Reshaping a nanobody against an Smr domain

The surface covered by the nanobody lay mostly along a helical stretch of the target, an Smr domain protein from Candidatus Dojkabacteria, and extended onto a neighbouring strand and loops. All structures and binding changes described here came from computer prediction, with nothing measured at the bench.

Target sequence: MNNDHIFPEDSLDFHDQGKLSPYDIEVMTNRFIEDCYIKGFSTIEIITGVGYRSEKGPVVKPLVLKLIKNNQHVKSFKTHPFKGEGSLLIYLKE

Starting nanobody sequence: QVQLQESGGGLVQAGGSLRLSCKASGITSRIRTMTWYRQAPGKERELVALIFNGRPGFTVDSVKGRFTISRDNVQNTVYLEMNNLKPEDTAVYYCNAKLYGSSDNYWGQGTQVTVSS

Computed backbone of the complex, before any changes:
Amino acid sequence: MNNDHIFPEDSLDFHDQGKLSPYDIEVMTNRFIEDCYIKGFSTIEIITGVGYRSEKGPVVKPLVLKLIKNNQHVKSFKTHPFKGEGSLLIYLKE
Amino acid sequence: QVQLQESGGGLVQAGGSLRLSCKASGITSRIRTMTWYRQAPGKERELVALIFNGRPGFTVDSVKGRFTISRDNVQNTVYLEMNNLKPEDTAVYYCNAKLYGSSDNYWGQGTQVTVSS
Repeated sequence: MNNDHIFPEDSLDFHDQGKLSPYDIEVMTNRFIEDCYIKGFSTIEIITGVGYRSEKGPVVKPLVLKLIKNNQHVKSFKTHPFKGEGSLLIYLKE
Repeated sequence: QVQLQESGGGLVQAGGSLRLSCKASGITSRIRTMTWYRQAPGKERELVALIFNGRPGFTVDSVKGRFTISRDNVQNTVYLEMNNLKPEDTAVYYCNAKLYGSSDNYWGQGTQVTVSS
């Protein structure tokens, strides 16, 4: 039970995907969460990176946070305690 | 594990079409996501399209309306239909598979797409 809080059953990694529009990030995030929910996973991970770029500022992490906050399948979420600010642990509803 | 073989690349004039194929073998029943990436010389690899198991395919904004990803579960093959090709689409196209519950990615060797002006 307690081990499930930090060991995700699946991960979506936004690193090294090239340039993604907000639409791309939204679709990828929502479909990943729904697929994991349908499969019955309880703990999943989204790797956003730390989000800062010198010229453009952070893009991925703020949008992902907004999406998971408003997602009907998400119970709660937190920064991964060992991977740090670039990784979000997401706990799905039953 | 999983082995991936891309095919269907080649040389085409701008405005033309190509259909890429990615045939998967091995433990294909555990594949969660099939993804097409591309990498042009001197540029970072970028996502082009993906398909989650049991879901409609998704293409990124930059190729939306021109590229379509689809899957044939009988043949364990994922296709990338590329229409209205532009010189900017010139790249090596790679197929990738991610399994349920695995951090590992499986990659094909790539297929070259060259779009002449």

Residues are numbered sequentially along each chain, without an antibody numbering scheme. The helical stretch presented nonpolar patches at target Tyr23, Val27, Met28 and Phe32 among the charged Asp24, Arg31, Glu34 and Asp35. The nanobody met it mainly with CDR2, while CDR1 and CDR3 converged on target Asp10. Each candidate was made from the running best, initially the starting design, and compared with it.

With arginine in place of Thr59 in CDR2, the complex showed greatly impaired predicted binding. The threonine had only grazed target Asp24, and the candidate could not be placed reliably on the target. So faint an original contact did not explain the loss.

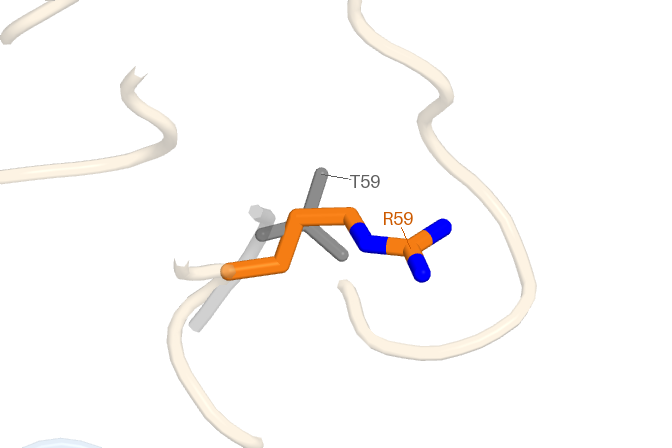
Arginine in place of Thr59, overlaid on the earlier pose, with old side chains gray, new ones orange and target residues blue, though none is near enough to appear here. These views use one predicted model apiece and draw its polar contacts as dashes; the text follows the consensus of the predictions, so the two can differ.

Asparagine in place of Tyr100 and tyrosine in place of Gly101, both in CDR3, made the binder a worse predicted partner. Tyr100 had rested against target Lys39 and Phe41, and Gly101 had brushed Glu9 and Asp10. The new arrangement was uncertain, and either the lost ring or the added bulk could have been responsible.

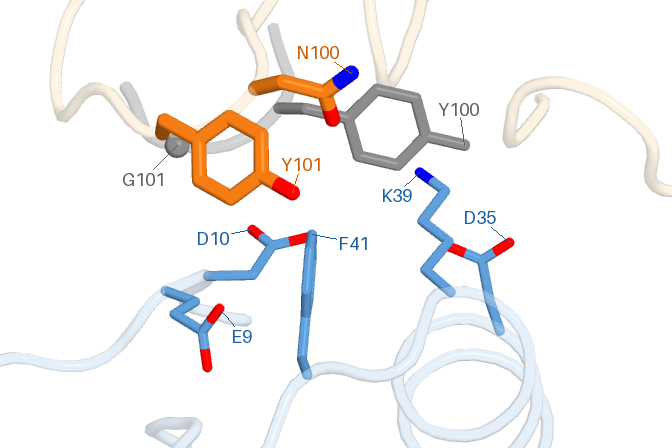
Asparagine in place of Tyr100 and tyrosine in place of Gly101, with target Glu9, Asp10, Asp35, Lys39 and Phe41.

Introducing aspartate in place of Gly57 in CDR2 gave a steep decline in computed binding. The glycine backbone had hydrogen-bonded to target Arg31. An acid might seem a natural partner for arginine, but no dependable binding geometry emerged, perhaps because this spot left little room for a side chain.

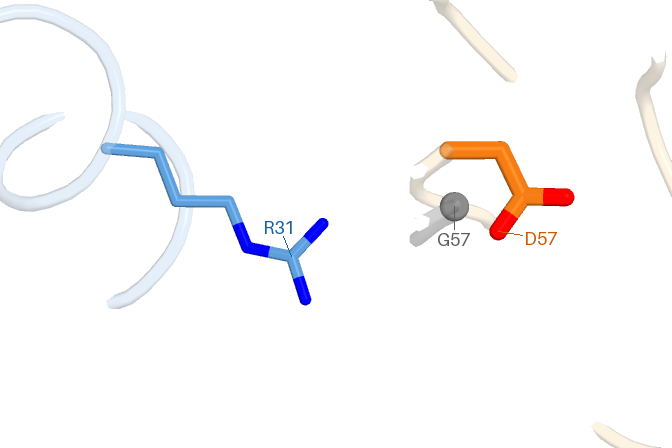
Aspartate in place of Gly57, with target Arg31.

For the candidate with lysine in place of Arg32 in CDR1 and isoleucine in place of Phe58 in CDR2, modelled engagement waned sharply. Arg32 had formed a salt bridge with target Asp10, bonded to the Ser11 backbone and touched Phe32. Phe58 had covered target Tyr23, Asp24, Val27 and Met28. With both changed and the docking unresolved, neither could be singled out.

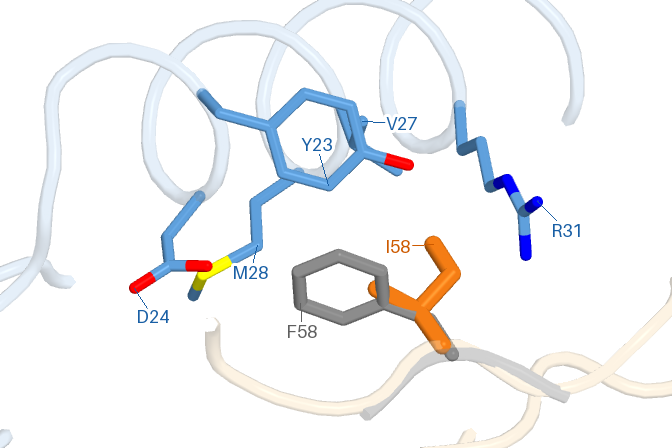
Isoleucine in place of Phe58, overlaid on the earlier pose, with target Tyr23, Asp24, Val27, Met28 and Arg31.

Following the single substitution of methionine in place of Phe58, predicted binding was severely impaired. A flexible chain had replaced the rigid ring lying against the target helix, and the model no longer settled on a trustworthy complex.

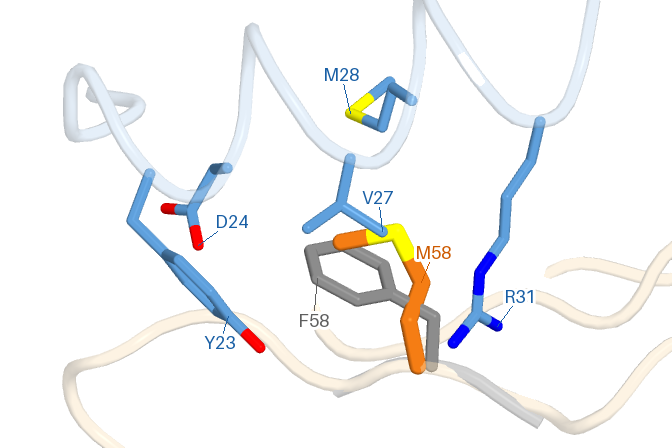
Methionine in place of Phe58, overlaid on the earlier pose, with target Tyr23, Asp24, Val27, Met28 and Arg31.

Leucine in place of Phe58 made the nanobody bind much worse in the model, again leaving its position in doubt. Leucine is nonpolar like phenylalanine but branched instead of flat, so hydrophobicity alone appeared insufficient for the patch around target Tyr23 and Val27.

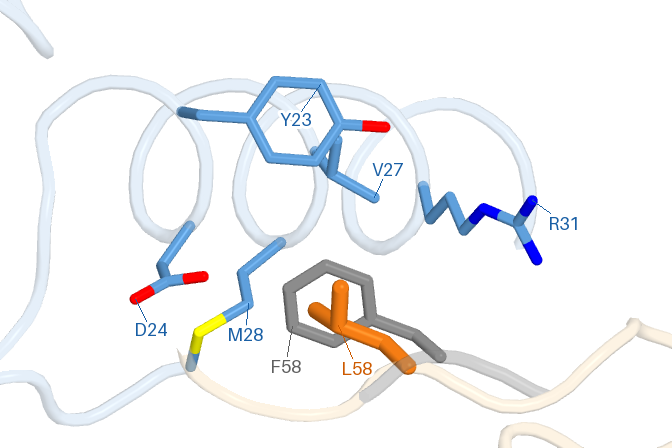
Leucine in place of Phe58, with target Tyr23, Asp24, Val27, Met28 and Arg31.

Putting histidine in place of Phe58 brought a large improvement in predicted binding. Its ring still lay against target Tyr23 and Val27, and it added a hydrogen bond to Asp24, which phenylalanine cannot offer. Elsewhere, the binder's Gly101 gained a backbone hydrogen bond to target Asp10, while framework Asp61 lost contact with Tyr23. Taken with the aliphatic substitutions, this suggested that the site preferred a flat ring, ideally one with a polar edge. This candidate became the running best.

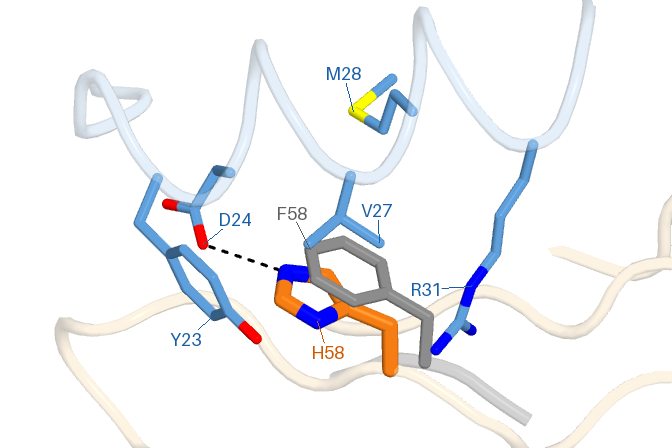
Histidine in place of Phe58, with target Tyr23, Asp24, Val27, Met28 and Arg31.

With lysine in place of Gly57 and arginine in place of Tyr100, computed engagement fell away steeply, and no reliable complex formed. Gly57 had by then been only lightly touching target Arg31, and Tyr100 still lay on Lys39 and Phe41. Both substitutions put positive charge near basic target residues, although crowding or the missing ring could also have mattered.

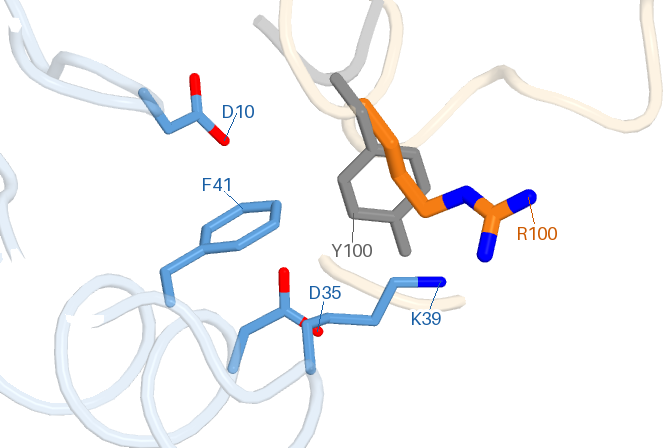
Arginine in place of Tyr100, overlaid on the earlier pose, with target Asp10, Asp35, Lys39 and Phe41.

After proline in place of Tyr100 and leucine in place of Gly101, the complex showed much weaker predicted binding and an uncertain geometry. The pair removed the ring beside target Lys39 and Phe41 and restricted the backbone where Gly101 had bonded to Asp10, plausibly distorting CDR3.

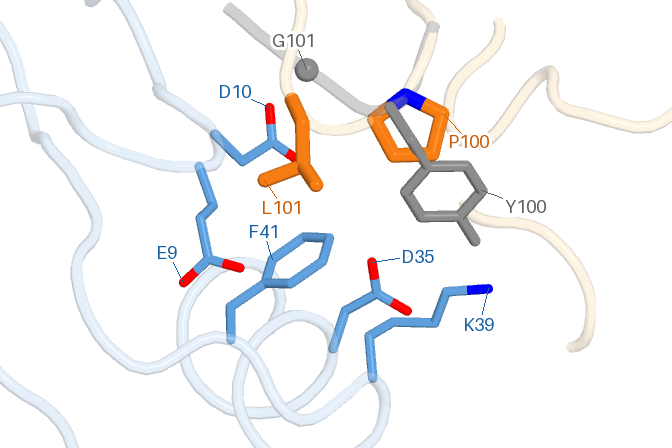
Proline in place of Tyr100 and leucine in place of Gly101, overlaid on the earlier pose, with target Glu9, Asp10, Asp35, Lys39 and Phe41.

Aspartate in place of Arg32, together with lysine in place of Gly101, made the binder far worse by prediction. Both original residues had engaged target Asp10. The new aspartate would probably have repelled it, and the lysine needed space that glycine had not, but without a credible docked structure these remained guesses.

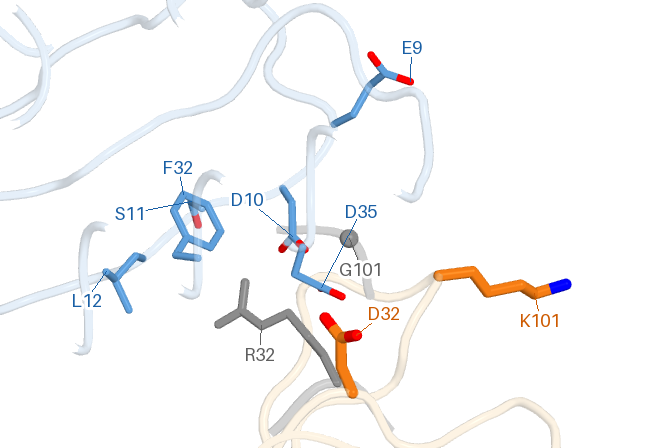
Aspartate in place of Arg32 and lysine in place of Gly101, overlaid on the earlier pose, with target Glu9, Asp10, Ser11, Leu12, Phe32 and Asp35.

Introducing isoleucine in place of Phe52 in CDR2 and histidine in place of Gly101 produced a large decline in expected binding, with no well-defined placement. Phe52 had leaned on target Arg31 and Phe32, and Gly101 had bonded to Asp10. Every replacement of Gly101 had now accompanied a loss, though never as the only substitution.

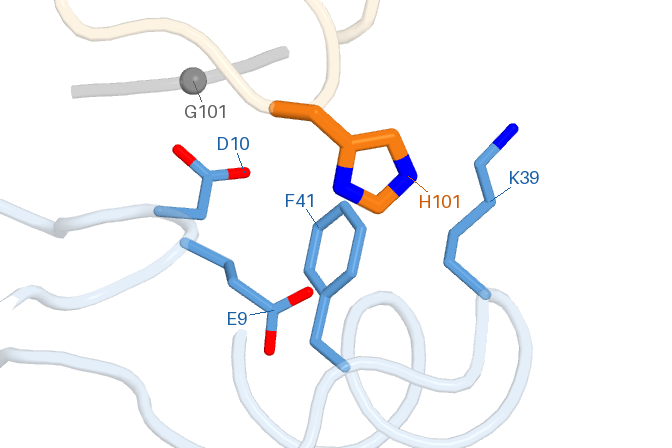
Histidine in place of Gly101, overlaid on the earlier pose, with target Glu9, Asp10, Lys39 and Phe41.

With leucine in place of Gly54 and valine in place of Arg55, both in CDR2, modelled engagement intensified. Gly54 had made no lasting contact, whereas the leucine nestled against target Ile38 and Lys39 and bonded to Asp35 through its backbone. The valine gave up a salt bridge with Glu34 but fitted against Arg31, Glu34 and Asp35.

The binder's Phe52 and Asn53 also reached Asp35, and Gly57 regained its bond to Arg31, while Arg32 left target Phe32 and Gly101 lost its bond to Asp10. Charged side chains have nonpolar stems, and covering these seemed to outweigh the exposed salt bridge. Both substitutions were carried into the new running best.

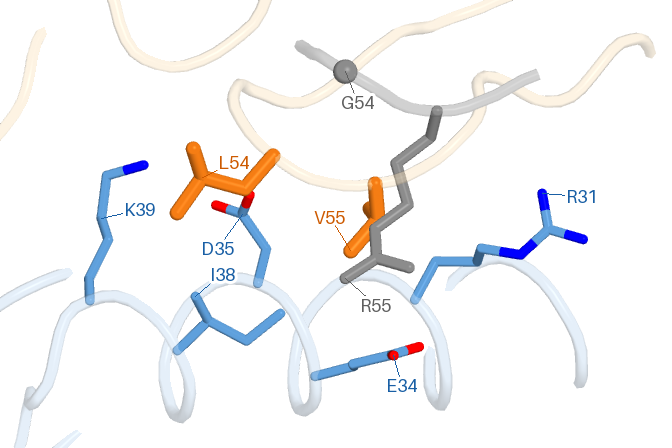
Leucine in place of Gly54 and valine in place of Arg55, with target Arg31, Glu34, Asp35, Ile38 and Lys39.

Following methionine in place of Leu50 and glutamate in place of Pro56, both in CDR2, predicted binding was impaired. The methionine kept the contact with target Met28 and reached Leu12. The glutamate traded a backbone hydrogen bond to Arg31 for a salt bridge, while the binder's Tyr100 lost touch with Phe41. The contacts did not clearly explain the decline, though removing proline may have loosened the loop.

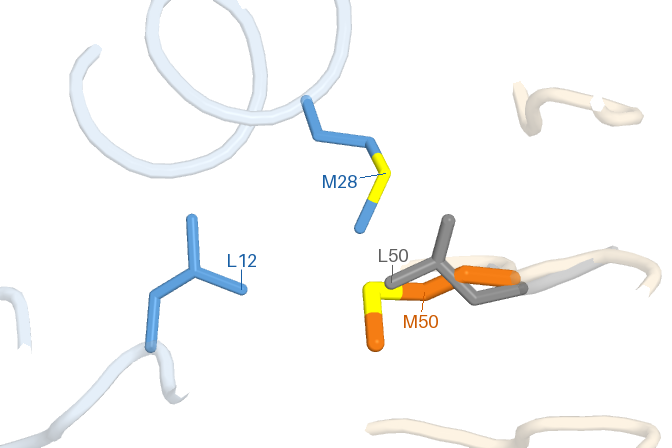
Methionine in place of Leu50, with target Leu12 and Met28.

Serine in place of Arg32, with proline in place of Asn53 in CDR2, made the nanobody bind better in the model. The serine replaced the salt bridge to target Asp10 with a hydrogen bond. The proline only skimmed Asp35 and Lys39, where asparagine had made a backbone bond and a closer contact, respectively. Pro56 lost its bond to target Arg31, but in CDR3 Lys98 came against Ser11 and Gly101 formed a backbone-to-backbone bond with Glu9. The smaller serine may have let CDR3 settle, or proline may have stiffened CDR2. The pair passed together into the running best.

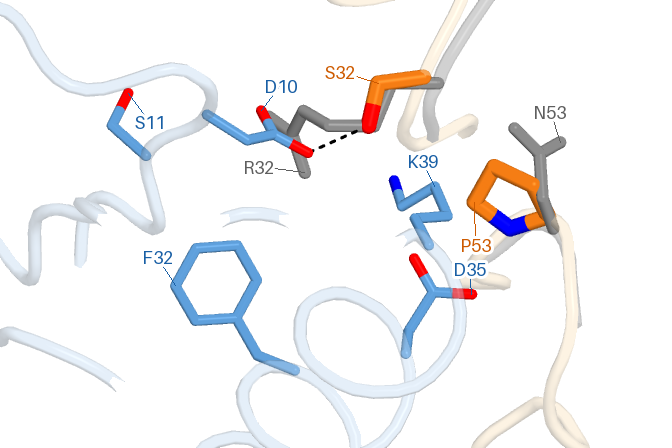
Serine in place of Arg32 and proline in place of Asn53, with target Asp10, Ser11, Phe32, Asp35 and Lys39.

Putting tyrosine in place of Leu54 and asparagine in place of Lys98 led to a decline in computed binding. The tyrosine retained leucine's contacts and added packing against target Asp35. The asparagine, however, lost the salt bridge to Asp10 and the hydrogen bond to Ser11, and the hold of framework Tyr37 on target Gln17 disappeared. Removing the lysine seemed the likelier cause, though it was not tested alone.

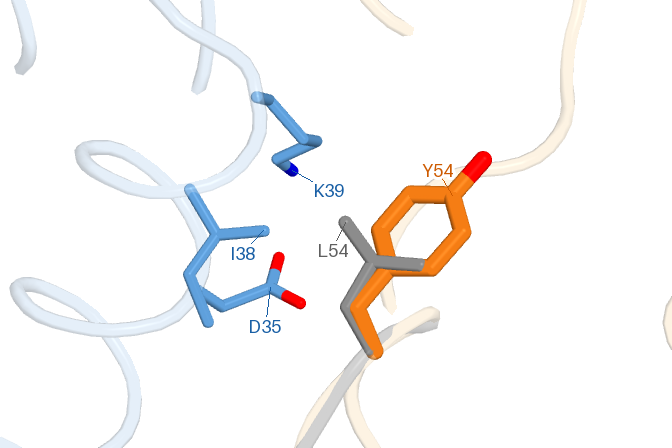
Tyrosine in place of Leu54, with target Asp35, Ile38 and Lys39.

With tyrosine in place of Phe52 and isoleucine in place of Leu54, predicted engagement persisted essentially unchanged. The tyrosine kept the ring's contacts with target Arg31, Phe32 and Asp35 and added a hydrogen bond to the Met28 backbone. The isoleucine still covered Ile38 and Lys39, and the binder's Val55 and Pro56 gained backbone bonds to Asp35 and Arg31. The extra bonds brought no evident benefit, and the running best was retained.

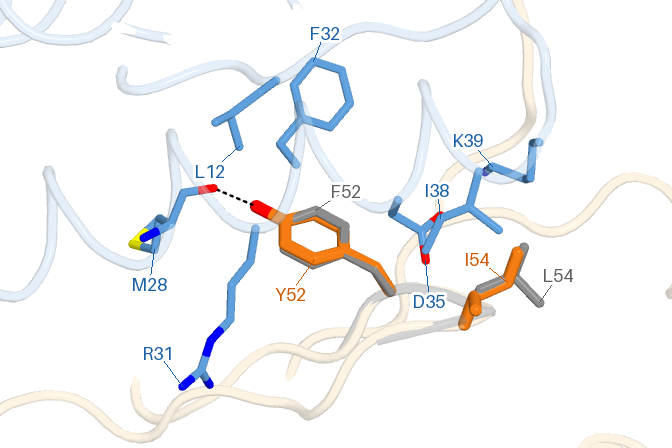
Tyrosine in place of Phe52 and isoleucine in place of Leu54, with target Leu12, Met28, Arg31, Phe32, Asp35, Ile38 and Lys39.

The best design overall thus carried Ser32, Pro53, Leu54, Val55 and His58. It was predicted to bind far better than the start, with a confidently modelled interface.

Final nanobody sequence: QVQLQESGGGLVQAGGSLRLSCKASGITSRISTMTWYRQAPGKERELVALIFPLVPGHTVDSVKGRFTISRDNVQNTVYLEMNNLKPEDTAVYYCNAKLYGSSDNYWGQGTQVTVSS

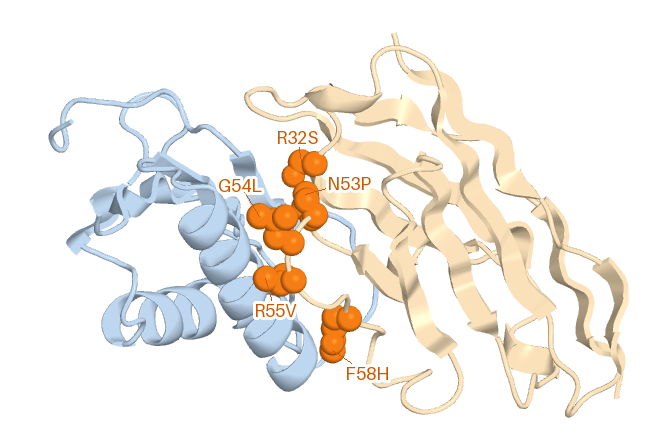
The final complex, with the target pale blue, the binder pale orange and the side chains that differ from the start as orange spheres.

For this target, the predictions favored a flat, hydrogen-bonding ring at binder position 58, facing target Tyr23, Asp24 and Val27, and an aromatic at 52 against Arg31 and Phe32. They favored nonpolar side chains at 54 and 55 over the stretch from Arg31 to Lys39, and serine at 32 paired with proline at 53. They also supported keeping Lys98 beside target Asp10, Tyr100 against Lys39 and Phe41, and glycine at 57 and 101. Framework Tyr37 and Leu47 at target Gln17, and Asp61 at Ser21, completed the interface but were never varied.

The predictions disfavored aliphatic residues at 58, arginine at 59 and aspartate at 57. Replacing Tyr100 or Gly101 also looked unwise, although that evidence came only from paired substitutions. A new salt bridge or hydrogen bond was not in itself a sign of better predicted binding.